The site on this phosphopantetheine-binding protein from Actinomycetes poses a mixed chemical problem: exposed hydrophobic side chains on its helices lie among acidic residues, so an antibody Fv meets nonpolar surface and negative charge within one footprint. All structures and outcomes described here are computed, and none is measured.

Target sequence: MSPAPADTIAELKTWLADRAPEIDDDTDLNDVLEDSLAFIELLVRVETLRGIPIDSALIDLENFRTLTRIRDNFFSVESERT

Starting Fv: VH: QVQLQESGPGLVKPSETLSLTCTVSGGSINTEEYLWGWIRQPPGKGLEWIGSIYYKGWTFYNPSLKSRVTISVDTSKNQFSLKMNSMTAADTAVYYCARQDLQRVPGRPYSSPLYFDYWGQGTLVTVSS VL: QSALTQPPSVSGAPGQRVAISCTGSSANIGARKYVHWYQQLPRTAPKLLIYGNSNRPSGVPDRFSGSQSGTSASLVITGLQPEDEADYFCQSTGNRFTPGVFGTGTKVTVL

Predicted complex (target, then binder):
């Protein structure tokens, strides 16, 4: 069973705290995750929290710009169909 | 020691699709420490990054080429591949595969060097009418 | 994606010092992204020469040095040797989706 979207976002915020202790759900992650290694670590954590693979076609700037967009694209009822 | 070798046709007709494969030996492609990249160089000109792939299939593309490029990985064969659609004479180049360092450095968890440490020898692809 | 700007060529006599600039923007070098340098001898693949602005891989002579300041980076070759005649490329990154941005390249000629 997938974790609730709010719990999932809280786990991502905890991981991001080293870079941005006061991050909110609409913070532009380009301002926080400045390199591809950090971005790949985000992808690994999102995939782990989903419990299913991320479709590579959905990996783009806008889908991963904010925690709100990550929640909506990968942890909503509609995203779980893919 | 890790070695990379490009393979594929040296001649492609205009409007057709280029297909290249890079075979990795002396190390595994199935690792979280690297990206695997394609770079090209038109004769007498500079280097252009085409794209890179993580072993899980996650791709990063040069925005100027993204619409016609597909990079894929086959970890069971220790290979990654490039497809580039709609080839023109401007795409005539030496094509390189290369390993791109993604390895995390202790004490700097959000820093990544992203340099290309091992390169294949390159393969010339000519687009000829 | 925009390339990093390098002079097309530089030249020097054996034993002299040459410097190669690599100019970027606030989106790459100016955003504290690392700069790397590659040497490409005639008809060969590029070879990593400097990584992380200033580090030399094993086997690279200490006459090669790199630095970064502001939106620019520099490769310096001291004690220029005939075998240093090659093309030199800088490389950095763009945003988190673009882990590769190359410079325009500089041909070093040894007089």

Numbering is sequential along each chain, and binder residues are labelled heavy-chain or light-chain. Initially, heavy-chain Trp58 in CDR-H2 lies across target Ile40, Leu43, Val44, Glu47 and Ile59. Heavy-chain Tyr54 and Phe60 also meet target Ile40, and heavy-chain Lys56 pairs with target Glu47. CDR-H3 covers target Ser36 and Leu37, while CDR-L3 rests against target Phe39.

The first candidate, light-chain Phe97Met in CDR-L3, leaves predicted binding about the same. Methionine keeps the ring's contacts with target Phe39 and Leu61 but drops the one with Asp60. The pose shifts, and light-chain Asn95 gains a backbone hydrogen bond to target Ser36. The starting design remains the current lead.

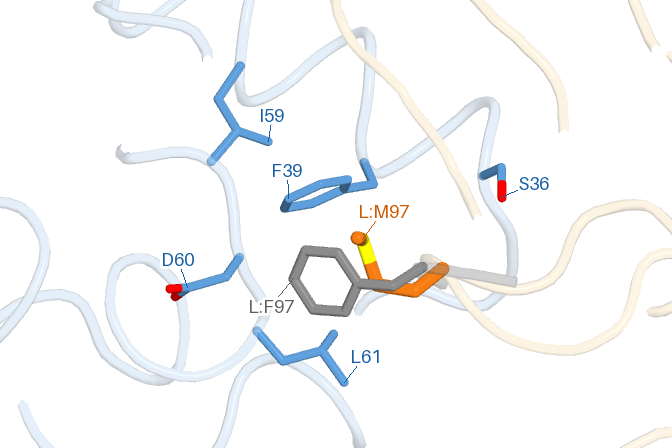
Light-chain Phe97Met near target Phe39, Asp60 and Leu61, with the old side chain gray, the new one orange and target residues blue. Only one of the repeated predictions is pictured each time, with dashes for its possible hydrogen bonds; the text counts only contacts that most of the models share.

Light-chain Arg96Ile is predicted to stabilize the complex. Arginine hydrogen-bonds to target Asn30 and lies against Asn30 and Phe39. Isoleucine leaves Asn30 and settles against target Leu33, Asp35 and Phe39, retaining the backbone hydrogen bond to Ser36. A compact nonpolar group probably suits the leucine and phenylalanine better than a long charged one. This candidate becomes the current lead.

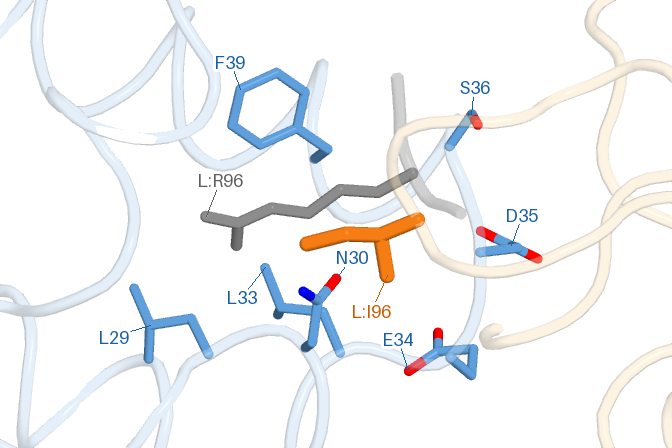
Light-chain Arg96Ile with target Asn30, Leu33, Asp35, Ser36 and Phe39.

Heavy-chain Phe60Arg with heavy-chain Tyr110Phe produces a large predicted loss. In a shifted pose, position 60 trades packing against target Phe39 and Ile40 for a salt bridge to Glu47, which heavy-chain Lys56 loses. Position 110, in CDR-H3, moves from target Glu34 to Asn30, Phe39 and Leu61. Removing a ring from the hydrophobic patch is a plausible cause, although the two replacements cannot be separated.

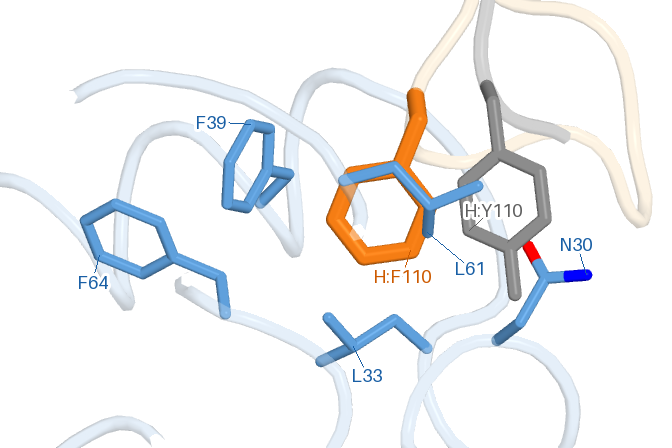
Heavy-chain Tyr110Phe near target Asn30, Phe39 and Leu61, with the old binder superimposed on the new pose.

Heavy-chain Gly57Phe in CDR-H2 is predicted to be roughly neutral and is not kept. Both residues only graze target Ser56, so the added ring finds little to cover. Target Glu47 exchanges its salt bridge with heavy-chain Lys56 for a hydrogen bond with heavy-chain Trp58, and heavy-chain Lys66 reaches target Ala57.

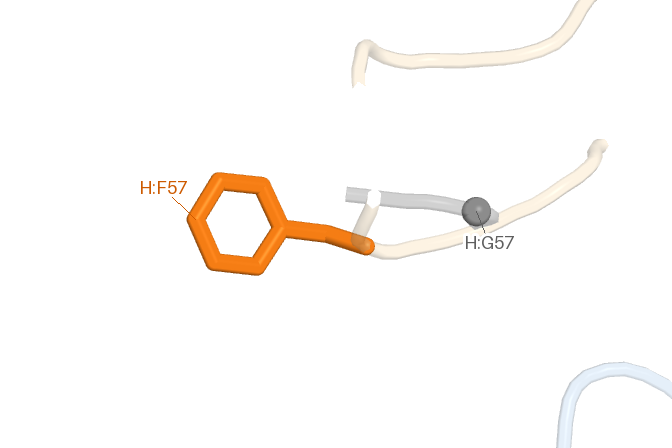
Heavy-chain Gly57Phe, with the old binder superimposed on the new pose and no target residue near enough to draw.

With heavy-chain Pro106Gly and Pro113Tyr together, the modelled interface improves, and both enter the current lead. Neither CDR-H3 position contacts the target steadily, before or after. However, heavy-chain Arg108 gains a salt bridge to target Asp18, heavy-chain Pro109 meets target Arg19, and heavy-chain Arg104 no longer sits beside that arginine's like charge. Removing the prolines may let the loop settle differently, but neither replacement can be credited alone.

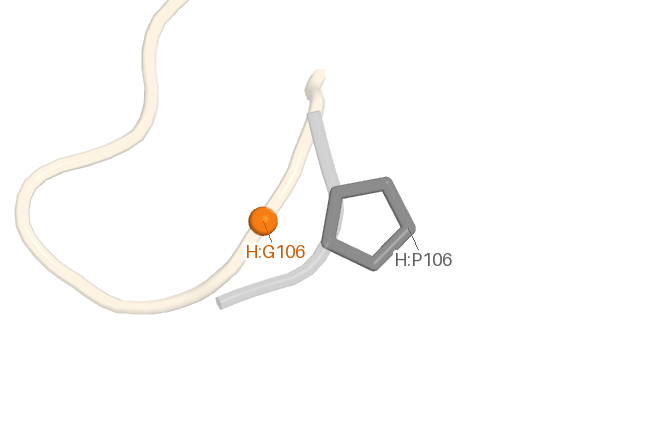
Heavy-chain Pro106Gly, with the old binder superimposed on the new pose and no target residue within drawing range.

Heavy-chain Pro109Val is expected to hurt. Proline rests against target Arg19, whereas valine lies against Leu37, and the salt bridge from heavy-chain Arg108 to target Asp18 disappears. The new hydrophobic contact apparently does not repay the loop's rearrangement.

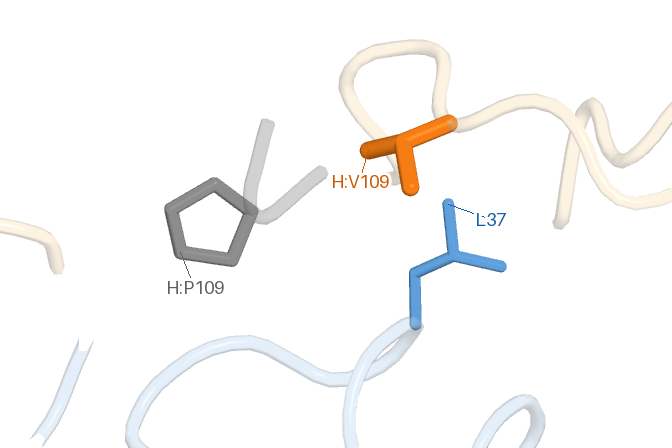
Heavy-chain Pro109Val beside target Leu37, with the old binder superimposed on the new pose.

Predicted binding is weaker when heavy-chain Leu35Thr is combined with heavy-chain Phe60Tyr. Position 35, in CDR-H1, only brushes target Ile40 in either form. At position 60, tyrosine keeps the contact with target Ser36 but loses Phe39 and Ile40. That lost packing may outweigh new contacts elsewhere with target Asp35, though either replacement could contribute.

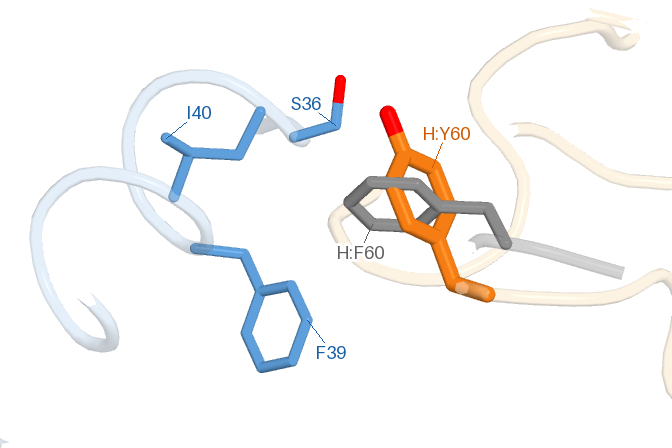
Heavy-chain Phe60Tyr with target Ser36, Phe39 and Ile40.

Heavy-chain Phe60Asn alone is predicted to destabilize the complex. Where phenylalanine covers target Ser36, Phe39 and Ile40, asparagine makes only marginal contact with Ser36. A small polar amide seems a poor substitute for a broad nonpolar face.

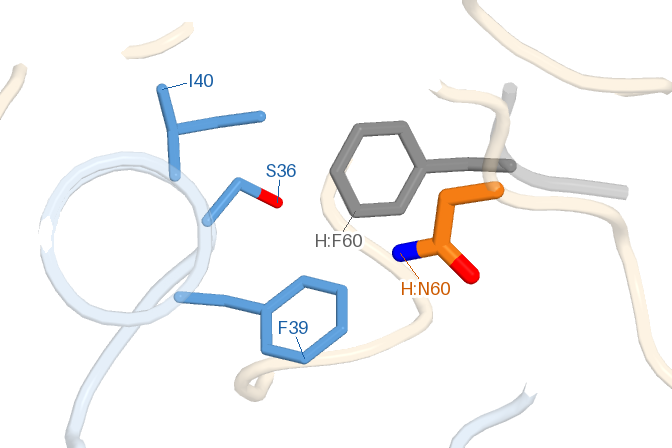
Heavy-chain Phe60Asn with target Ser36, Phe39 and Ile40.

Light-chain Asn95Glu makes little predicted difference and is not adopted. Faint contacts with target Asn30 and Leu61 give way to an equally faint one with Ser36, suggesting that this CDR-L3 side chain contributes little.

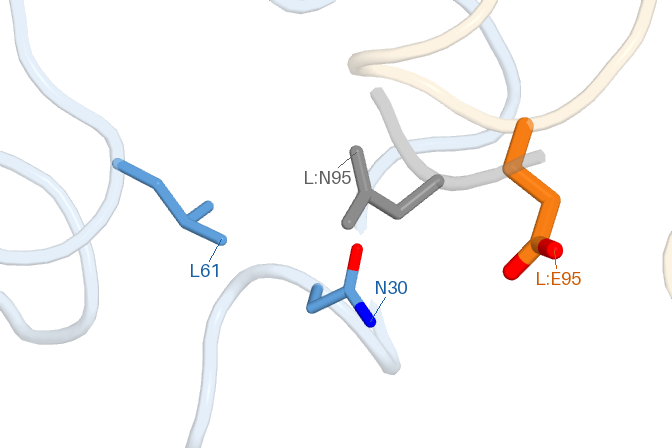
Light-chain Asn95Glu near target Asn30 and Leu61.

The modelled interface deteriorates sharply with heavy-chain Arg104Val. In the current lead, this CDR-H3 arginine forms a salt bridge with target Glu41, whereas valine merely skims Leu37. Losing both the reach and the complementary charge is the likely cost.

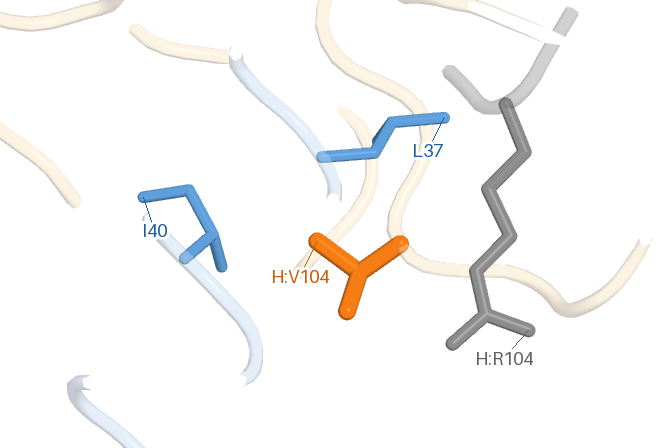
Heavy-chain Arg104Val near target Leu37 and Ile40, with the old binder superimposed on the new pose.

Heavy-chain Leu114Pro makes predicted binding much weaker. Leucine has only slight contact with target Asp35 and Ser36, and proline with Ser36, so direct contacts do not explain the size of the effect. Heavy-chain Pro109 also leaves target Arg19, hinting that the new backbone constraint distorts CDR-H3.

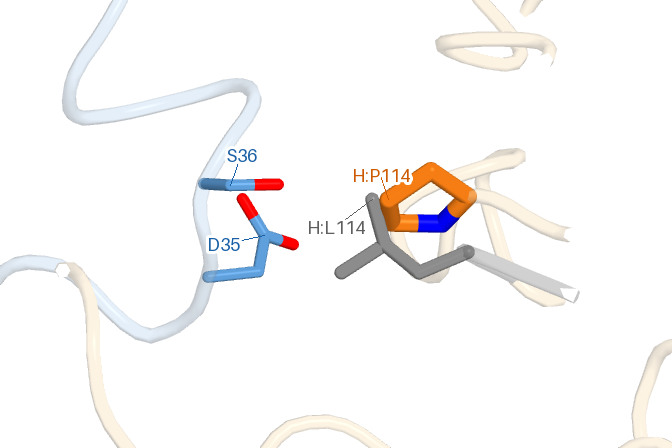
Heavy-chain Leu114Pro beside target Asp35 and Ser36.

Heavy-chain Lys56Tyr brings a predicted loss. Tyrosine hydrogen-bonds to target Glu47 and lies against it, but the lysine's salt bridge is gone. This carboxylate appears to prefer a charged partner to a neutral donor.

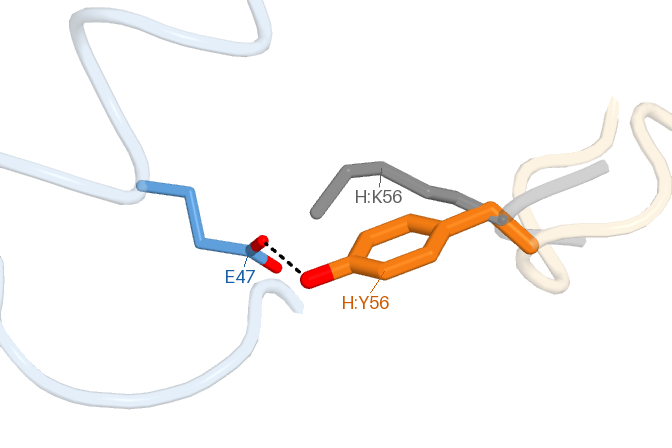
Heavy-chain Lys56Tyr with target Glu47.

Light-chain Phe97Met, now made in the current lead, yields a predicted gain and is carried forward. Methionine again keeps target Phe39 and Leu61 while releasing Asp60, and this time light-chain Ile96 adds contact with target Glu34. The flexible side chain may fit better beside isoleucine than beside the original arginine, although CDR-H3 also differs from that of the earlier candidate.

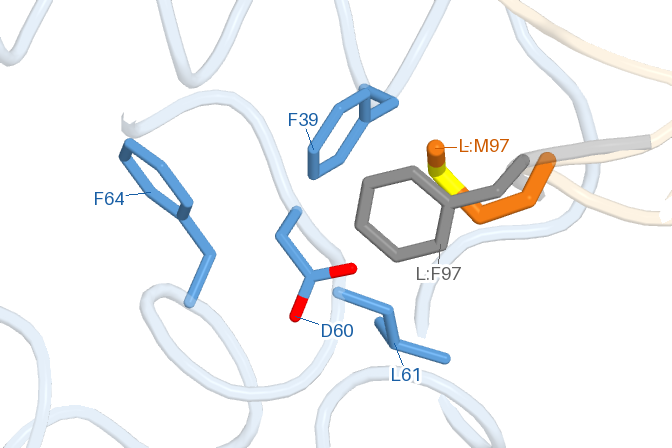
Light-chain Phe97Met with target Phe39, Asp60, Leu61 and Phe64.

Heavy-chain Phe60Tyr by itself is expected to hurt greatly. Both rings contact target Ser36, Phe39 and Ile40, so the contacts offer no clear explanation. One possibility is that the added hydroxyl is costly to bury against a largely nonpolar surface.

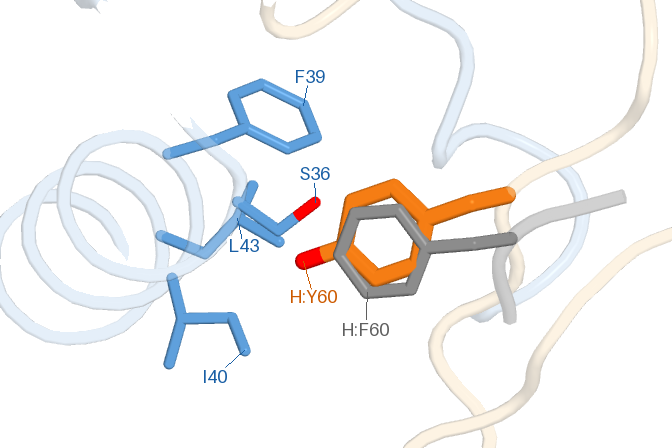
Heavy-chain Phe60Tyr with target Ser36, Phe39, Ile40 and Leu43.

Heavy-chain Pro109Gly with light-chain Asn95Gly leaves predicted binding essentially level, and the current lead stands. The heavy-chain position loses its packing against target Asp18 and Arg19, while the light-chain position stays peripheral. New contacts may compensate, including heavy-chain Tyr110 with target Arg19 and heavy-chain Arg104 with target Leu37.

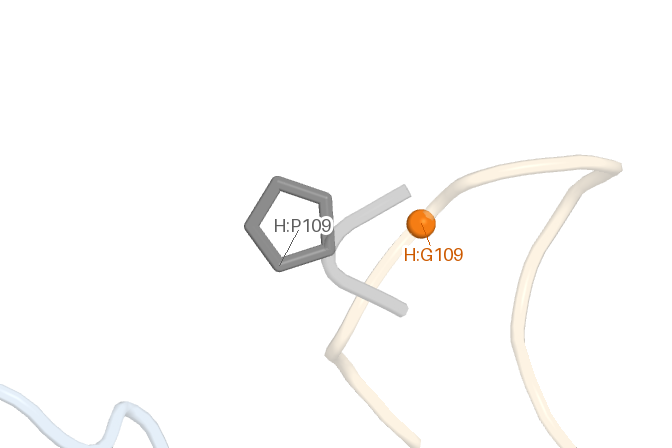
Heavy-chain Pro109Gly, with the old binder superimposed on the new pose and no target residue close enough to show.

Heavy-chain Phe60Tyr paired with heavy-chain Leu102Glu is predicted to destabilize the complex severely. Both original residues contact target Ile40, and the leucine also covers Leu37. The candidate cannot be placed reliably on the target, so its contacts are unknown. A carboxylate would plausibly suit this patch poorly, but the tyrosine alone already causes a large predicted loss.

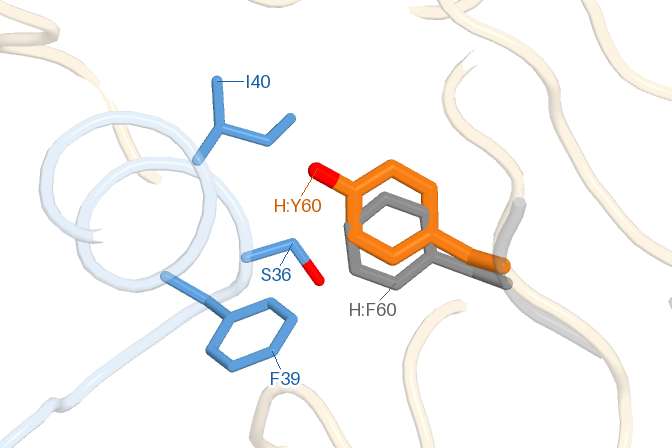
Heavy-chain Phe60Tyr near target Ser36, Phe39 and Ile40, with the candidate superimposed on the earlier design's pose.

For heavy-chain Phe60Val, predicted binding is far weaker. No dependable pose emerges to compare with the ring's packing against target Ser36, Phe39 and Ile40. The result suggests that hydrophobicity is insufficient here without phenylalanine's size and flat shape.

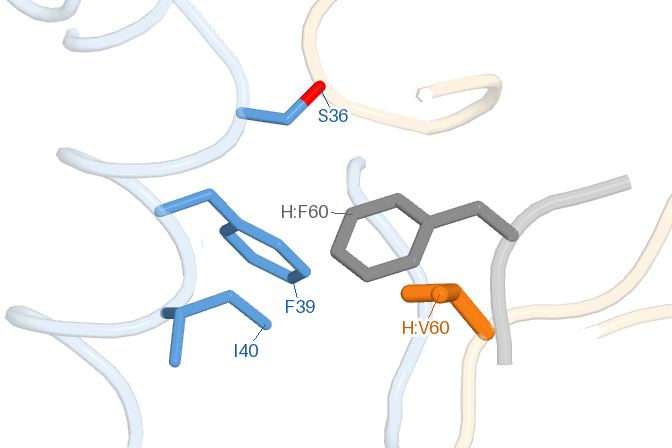
Heavy-chain Phe60Val with target Ser36, Phe39 and Ile40.

Heavy-chain Leu102Ile in CDR-H3 is expected neither to help nor to hurt appreciably, and is not retained. Isoleucine holds target Leu37 but loses Ile40. Heavy-chain Ser112 gains a hydrogen bond to target Asp35 while light-chain Ile96 loses contact with target Glu34 and Asp35, changes that may roughly cancel.

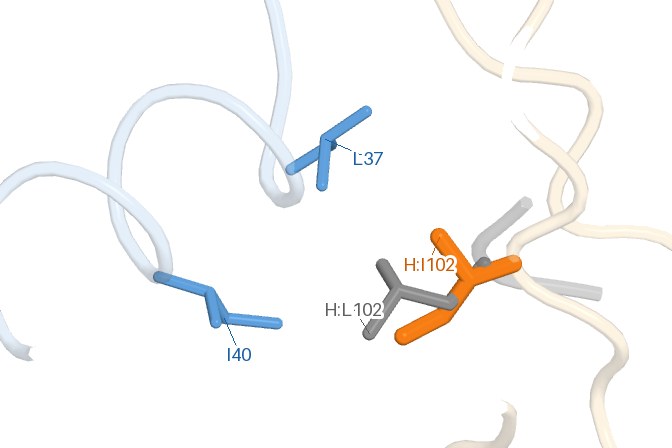
Heavy-chain Leu102Ile beside target Leu37 and Ile40.

The best design overall carries heavy-chain Pro106Gly and Pro113Tyr with light-chain Arg96Ile and Phe97Met. Its predicted binding is much stronger than that of the starting Fv, and its interface is modelled with confidence.

Final Fv: VH: QVQLQESGPGLVKPSETLSLTCTVSGGSINTEEYLWGWIRQPPGKGLEWIGSIYYKGWTFYNPSLKSRVTISVDTSKNQFSLKMNSMTAADTAVYYCARQDLQRVGGRPYSSYLYFDYWGQGTLVTVSS VL: QSALTQPPSVSGAPGQRVAISCTGSSANIGARKYVHWYQQLPRTAPKLLIYGNSNRPSGVPDRFSGSQSGTSASLVITGLQPEDEADYFCQSTGNIMTPGVFGTGTKVTVL

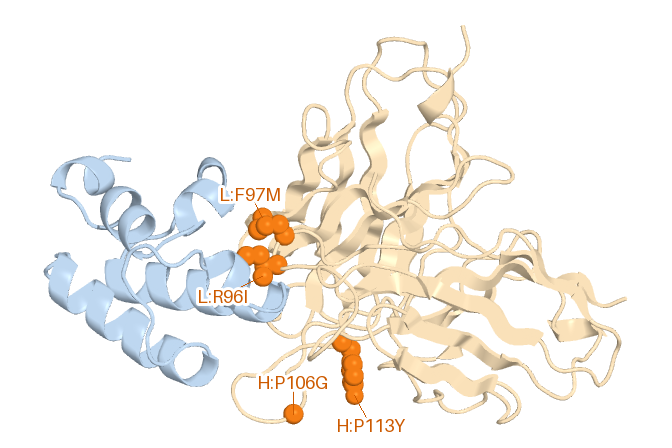
The whole final complex, with the target pale blue, the binder pale orange and side chains that differ from the start as orange spheres.

Against this target, the predictions favor a nonpolar core over target Leu37, Phe39 and Ile40. Heavy-chain position 60 does best with phenylalanine, and heavy-chain position 102 accepts leucine or isoleucine. Heavy-chain Tyr54 and Trp58 add aromatic packing, although neither is varied. In CDR-L3, the preferred pair is light-chain Ile96, against target Leu33 and Phe39, and light-chain Met97, against target Phe39 and Leu61, with the methionine's advantage appearing only alongside the other retained replacements.

Around that core, the predictions favor positive side chains opposite the target's acids, particularly heavy-chain Arg104 at target Glu41 and heavy-chain Lys56 at target Glu47. The final model also pairs heavy-chain Lys66 with target Asp60 and light-chain Arg32 with target Glu34. Heavy-chain Gly106 and Tyr113 are favored as a pair, probably through loop shape. The changes to avoid, on these predictions, are smaller or more polar residues at heavy-chain position 60, even tyrosine, neutral replacements for heavy-chain Lys56 or Arg104, and valine at heavy-chain position 109 or proline at 114.